Client: What surface does the binder cover?

Consultant: A mostly helical patch on an archaeal sterol carrier protein, where nonpolar side chains lie beside charged ones. The structures are models, and every binding outcome is a prediction drawn from them.

Client: The target sequence is: MKEILQELVDKFNAKDDPRKEKIKDLRRTIVIRFTDDGTYNFKLEDAKLSDVEEGEIQADILVETTTQIFKDILDKKEDALTAYLTKKIKIKAKLMDKLLLSDLLK

The starting 81-residue minibinder is: QKILKILIKKVQRAIERLIKKIIKLIEKIIAAIEEGDEEDKEELIEEAEDLLDFNDFLFNLLNYLKRILKKEEEEEEIISQ

Predicted complex (target, then binder):
């Protein structure tokens, strides 16, 4: 999963997206727990995501899911908001941060 | 078992309606952000958080009812053997 997450980070950082101006001042620590794999972290700062590291740290956004559900969201086989509302993915975050996460995964 | 299956269906339908309502509310929040209507945004966020809490409650209720139904079905299967 680390390689897949790093590809997502690299793709996000490479995007020339006007929506990034809205999040330029935002700082967030993101932790993703995979119940069938490991736990990974990365940070949002200056409209960029840090490299993916292994391990659990204090998080502003905490996501818990399976590798399959996460891959289905990345492959657009599953809508992220619907997955959250139907309890396929657990997210501990403020509502605005949940919406940010959903938008970043589009 | 029959009453329990009816309750489960009712809770499932309530969840479906609630999810549709939450999605529409999120669309309104996004629109309020784009328009710069800060007061409308904050009111909609409060409503969304209340509905998300109720969504959690309904799923907990659904899971509880399904566990009870499964126990009753297992007891009936044992008796039928």

Substitutions always refer to the binder. What does F59M, in helix 2, do?

Consultant: It is predicted to destabilize the complex greatly. Phe59 rests against target Thr86 and Lys87, whereas with flexible methionine the binder has no reliable placement. The lost contacts alone may not explain so large an effect.

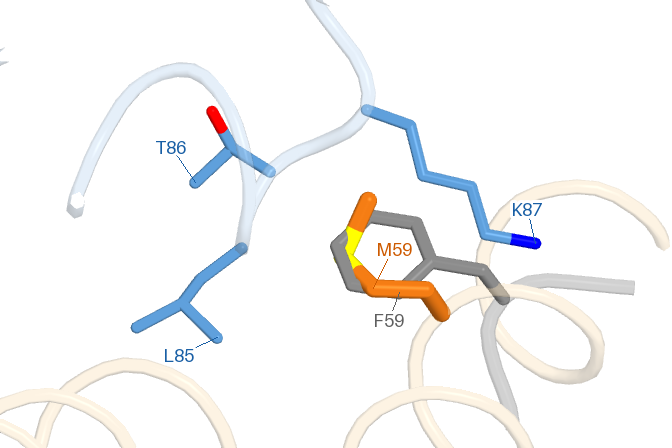
F59M beside target Leu85, Thr86 and Lys87, with the old side chain gray, the new one orange and target residues blue. Dashes in these pictures mark polar contacts in a single prediction; the text counts only contacts that most of the models share.

Client: And I45L with A48S, on the same helix?

Consultant: The pair is expected to hurt. Leu45 lies against target Leu95 and Met96 as isoleucine does, and position 48 still only grazes Leu95, so the contacts offer no explanation.

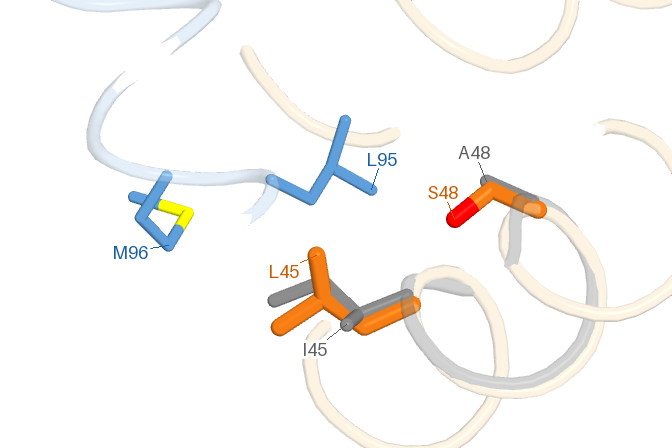
I45L and A48S with target Leu95 and Met96.

Client: What about D56E, also in helix 2?

Consultant: It is a poorer predicted binder. Both acids form a salt bridge with target Lys87, so charge alone seems insufficient. The shorter aspartate may fit the spacing better.

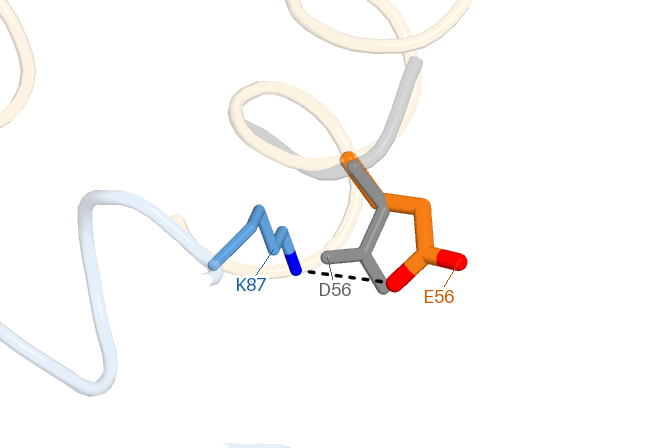
D56E with target Lys87.

Client: How does I45A fare?

Consultant: It performs about the same in silico. Alanine hardly reaches target Leu95 and Met96, suggesting that isoleucine's packing there is dispensable.

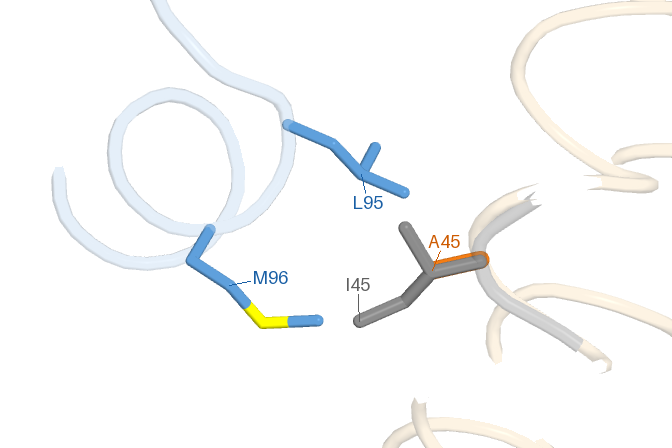
I45A with target Leu95 and Met96.

Client: And F59D?

Consultant: Predicted binding is essentially unchanged. Aspartate keeps contact with target Lys87 but not Thr86, and binder Ile45 leaves target Leu95. An acid near lysine may compensate for the missing ring. The starting sequence remains the working design.

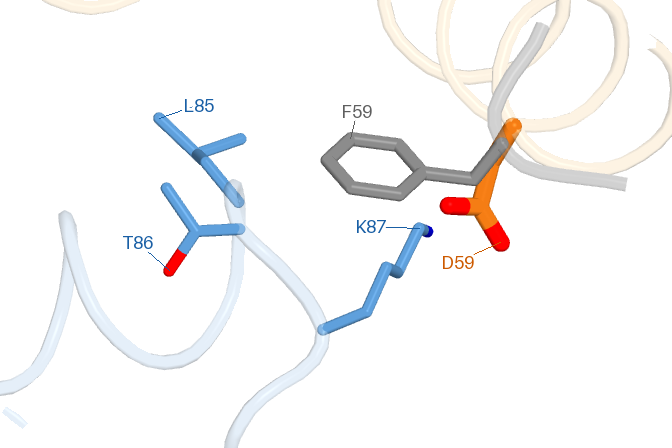
F59D with target Leu85, Thr86 and Lys87.

Client: What happens with D56W?

Consultant: It is expected to be a much weaker binder. Tryptophan cannot replace aspartate's salt bridge to target Lys87, and the model finds no dependable arrangement. Lost charge and added bulk could both contribute.

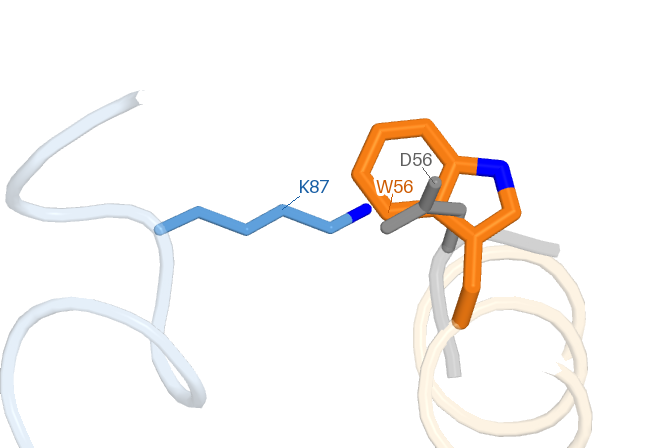
D56W with target Lys87.

Client: And I19F, in helix 1?

Consultant: This variant underperforms badly in silico. Ile19 sits against target Leu85, but with phenylalanine the docking becomes uncertain. The ring may be hard to accommodate in this particular design.

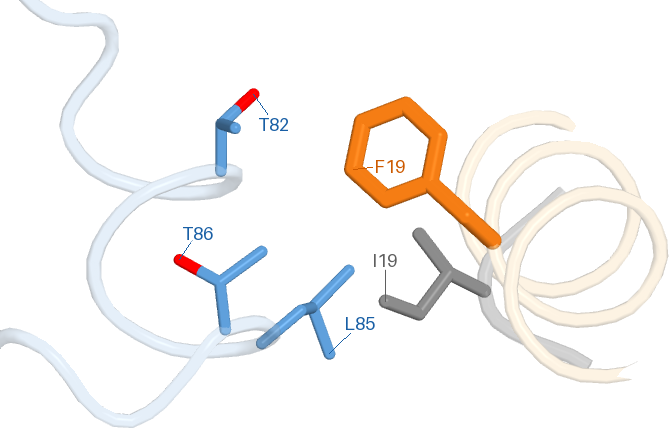
I19F with target Thr82, Leu85 and Thr86.

Client: What about I26V with F59W?

Consultant: Together they are predicted to stabilize the complex, and this becomes the working design. Val26 keeps isoleucine's contact with target Leu81 and adds Leu99. Trp59 retains the packing on target Thr86 and Lys87 and hydrogen-bonds to the Leu85 backbone, which phenylalanine's ring cannot do.

Elsewhere, binder Ile29 meets target Leu99, Ile30 meets target Asp103, and Glu34 forms a salt bridge with target Lys22. Binder Ile23 and Ile45 lose their packing on target Leu85 and Leu95, respectively. The binder seems to settle differently, and neither substitution can take sole credit.

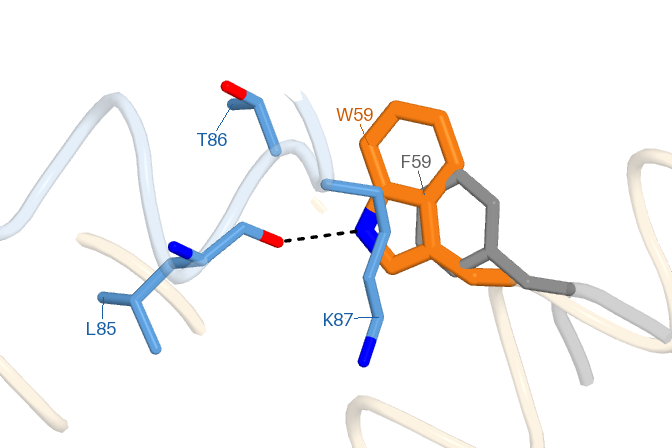
F59W with target Leu85, Thr86 and Lys87.

Client: How about E27W with I33V, both in helix 1?

Consultant: That is a poorer predicted binder. Position 27 only brushes target Lys106 either way, and the shorter Val33 draws back from target Met96. Binder Ile45 regains target Leu95, but the Ile30 contact with target Asp103 and the Glu34 salt bridge disappear, which may explain the decline.

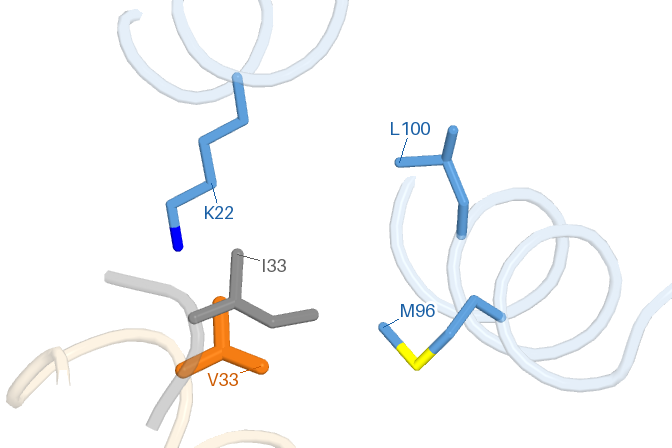
I33V with target Lys22, Met96 and Leu100.

Client: And I30R?

Consultant: It outperforms the working design in silico and replaces it. Isoleucine puts a nonpolar group against target Asp103, whereas arginine offers a salt bridge. That better match plausibly outweighs the like charge of nearby target Lys106. Binder Ile45 also returns to target Leu95, and Glu49 hydrogen-bonds to that residue's backbone, while Ile23 and Ile29 ease off target Leu81 and Leu99.

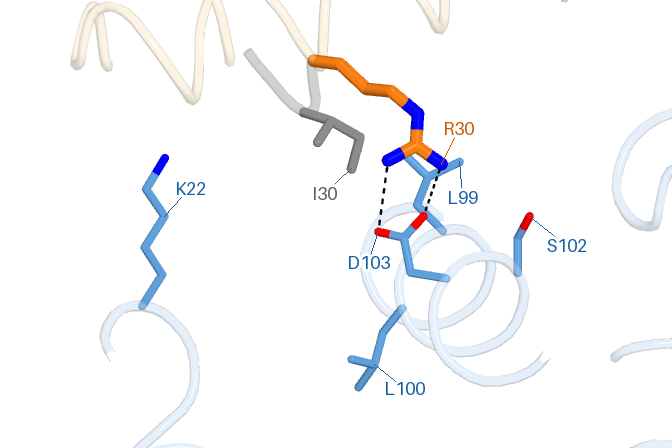
I30R with target Lys22, Leu99, Leu100, Ser102 and Asp103.

Client: What does I19E do?

Consultant: It is expected to hurt. Glutamate still touches target Leu85, but a charge is probably a poor partner for leucine. Binder Asn55 gains a hydrogen bond to target Lys87, while Ile45 loses target Leu95.

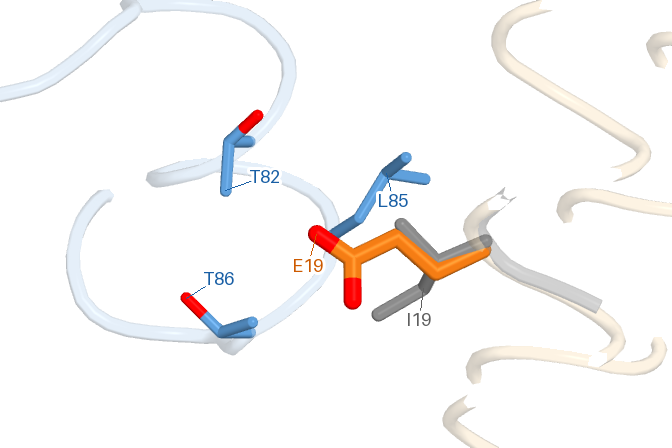
I19E with target Thr82, Leu85 and Thr86.

Client: And R30H with N55F, one on each helix?

Consultant: They are predicted to destabilize the complex severely. Arg30's salt bridge to target Asp103 and Asn55's hydrogen bond to the target Leu85 backbone give way to an unresolved binding position. Histidine is shorter and mostly neutral, and phenylalanine's side chain cannot donate that bond, so either could be responsible.

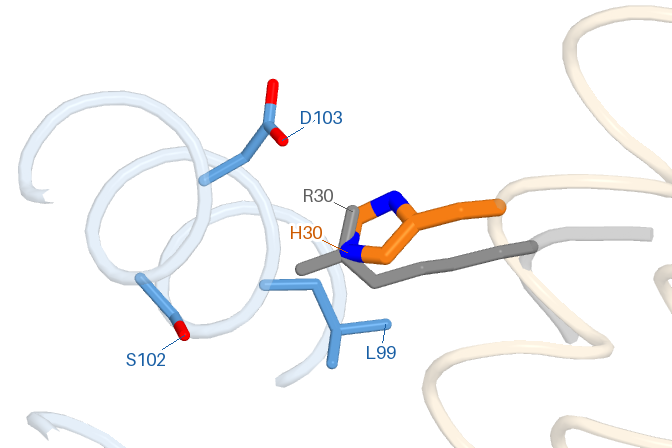
R30H with target Leu99, Ser102 and Asp103.

Client: What about R30V with L52A?

Consultant: Expect a far weaker binder. Val30 gives up the salt bridge to target Asp103, and Ala52 loses leucine's light touch on target Tyr84, Leu85 and Leu95. Both apparently fall short of lasting contact, and binder Glu49 loses its hydrogen bond too.

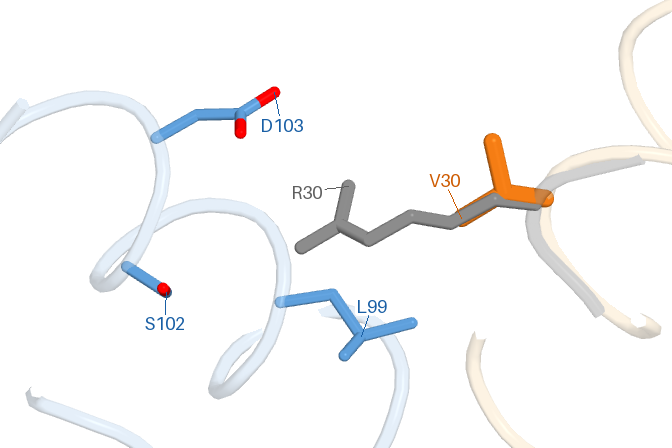
R30V with target Leu99, Ser102 and Asp103.

Client: How does I19F fare alongside V26I?

Consultant: Predicted stability is about level, so the working design stands. Phe19 keeps target Leu85 and adds Thr82, while Ile26 covers target Leu81 and Leu99 as valine does. Since I19F is so costly in the starting design, tolerance for the ring appears to depend on the rest of the binder.

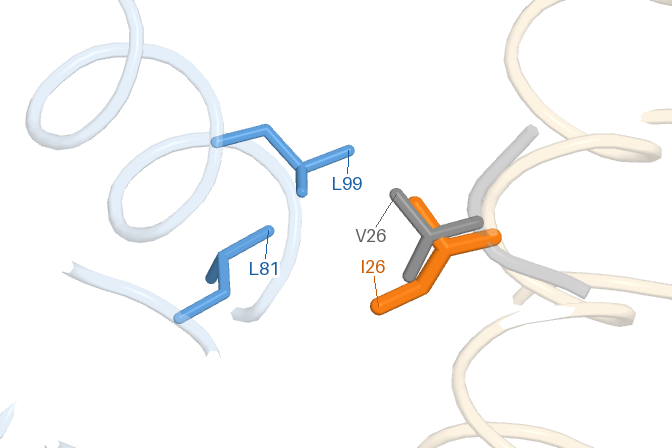
V26I with target Leu81 and Leu99.

Client: And I19V with I33A?

Consultant: They are expected to make little difference. Val19 still reaches target Leu85. Ala33 loses target Met96, and binder Glu49 loses its hydrogen bond, so neither contact looks essential.

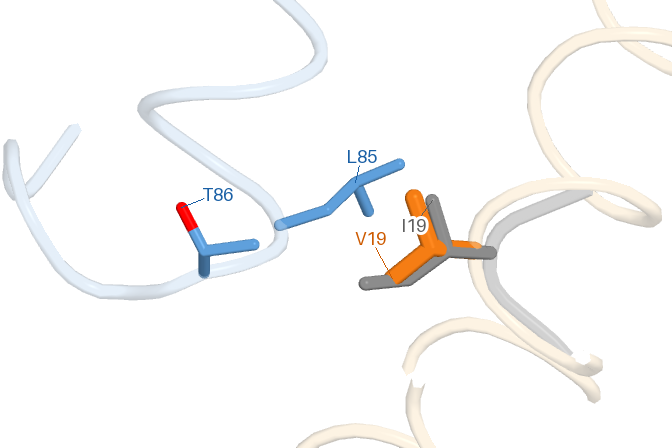
I19V with target Leu85 and Thr86.

Client: What of E49T with L52P, both in helix 2?

Consultant: The variant is a much poorer predicted binder. Thr49 loses the bond to the target Leu95 backbone, and Pro52 loses the faint contacts with target Tyr84, Leu85 and Leu95. Binder Ile23 gains target Leu81 and Arg30 hydrogen-bonds to target Ser102, without making up the deficit. Proline may distort the helix, though its effect is not isolated.

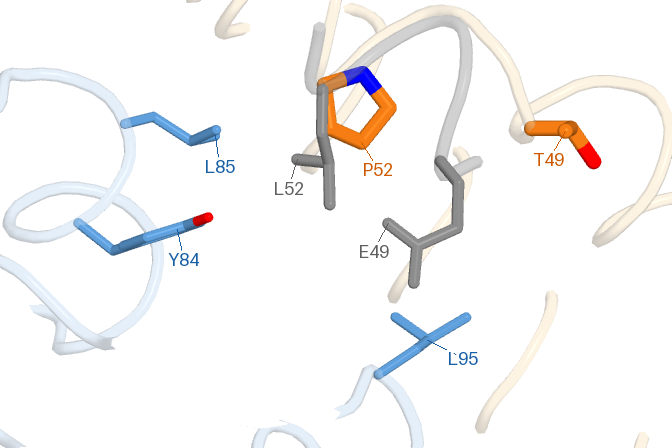
L52P and E49T with target Tyr84, Leu85 and Leu95.

Client: And I29V with I45V?

Consultant: They roughly match the working design in silico. Val29 still skims target Met96 and Leu99, though no longer Leu95. Val45 keeps target Leu95 but drops Met96, and binder Arg30 adds packing on target Leu99. This nonpolar patch seems to tolerate smaller partners.

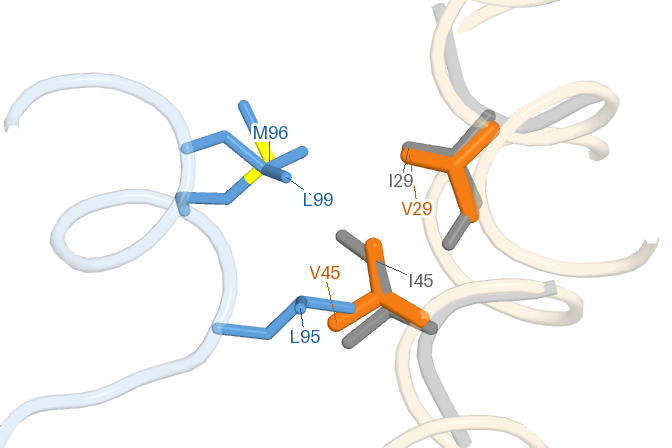
I45V and I29V with target Leu95, Met96 and Leu99.

Client: What happens with L52K and D56W?

Consultant: They are expected to hurt greatly. No trustworthy complex emerges to replace Leu52's light contacts or Asp56's salt bridge with target Lys87. A charge near target Leu85 and Leu95 may be unwelcome, but D56W alone is very damaging in the starting design and could account for this.

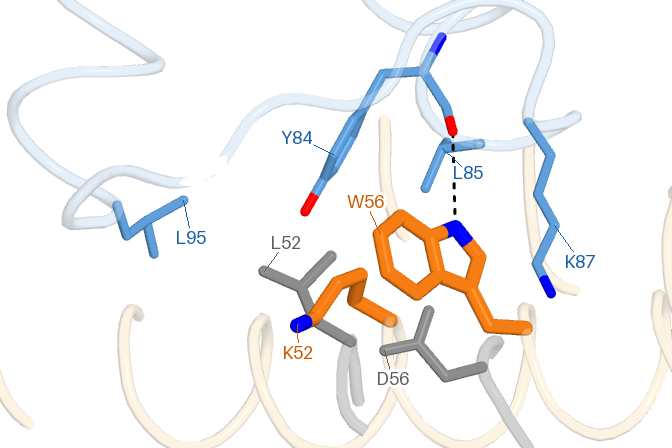
D56W and L52K with target Tyr84, Leu85, Lys87 and Leu95.

Client: And I23L with I33V, in helix 1?

Consultant: The pair is predicted to stabilize the complex and becomes the working design. Ile23 only grazes target Leu81, Thr82 and Leu85, whereas leucine, branching farther from the backbone, nestles against both leucines. Val33 loosens contact with target Met96, and binder Glu49 loses its hydrogen bond. The contacts point toward Leu23 as the source of the gain, but no variant tests it alone.

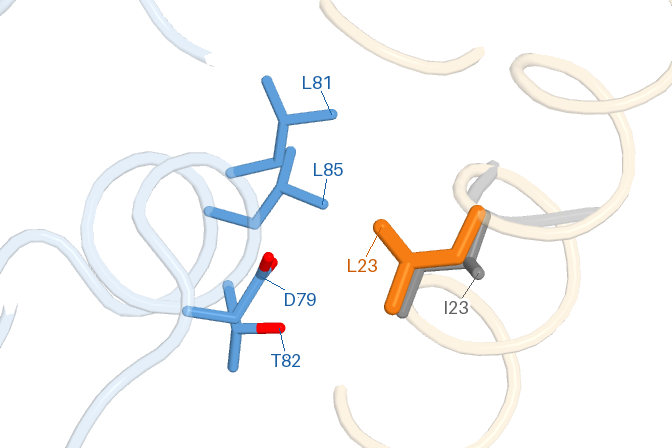
I23L with target Asp79, Leu81, Thr82 and Leu85.

Client: Which design is best overall?

Consultant: That one, carrying I23L, I26V, I30R, I33V and F59W. It is expected to be a far stronger binder than the start, and its interface is modeled with confidence.

Its sequence is: QKILKILIKKVQRAIERLIKKILKLVEKIRAAVEEGDEEDKEELIEEAEDLLDFNDFLWNLLNYLKRILKKEEEEEEIISQ

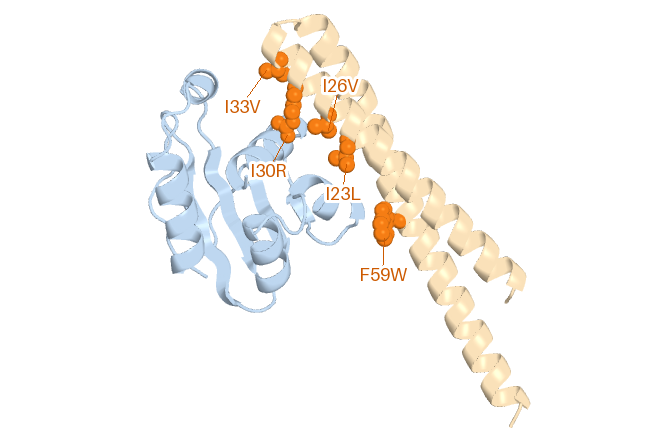
The final complex, with the target pale blue, the binder pale orange and side chains that differ from the start as orange spheres.

Client: So what does this target want from a binder?

Consultant: The predictions favor nonpolar packing flanked by matched charges. Binder Ile19, Ile22 and Leu23 cover target Leu85, with Leu23 also reaching Leu81. Val26 meets target Leu99, and Ile29 and Ile45 lie against the Leu95 and Met96 patch. Smaller side chains seem tolerated at binder positions 19, 29, 33 and 45.

For polar partners, they favor binder Arg30 opposite target Asp103, the short acid Asp56 opposite target Lys87, and Glu34 opposite target Lys22. Binder Asn55 and Trp59 hydrogen-bond to the target Leu85 backbone, with Trp59 also packing on Thr86 and Lys87.

They argue against glutamate at binder position 19, glutamate or tryptophan at 56, and methionine at 59, while phenylalanine at 19 depends on context. Leu52 and Asn55 look worth keeping, although every replacement there comes with a second substitution.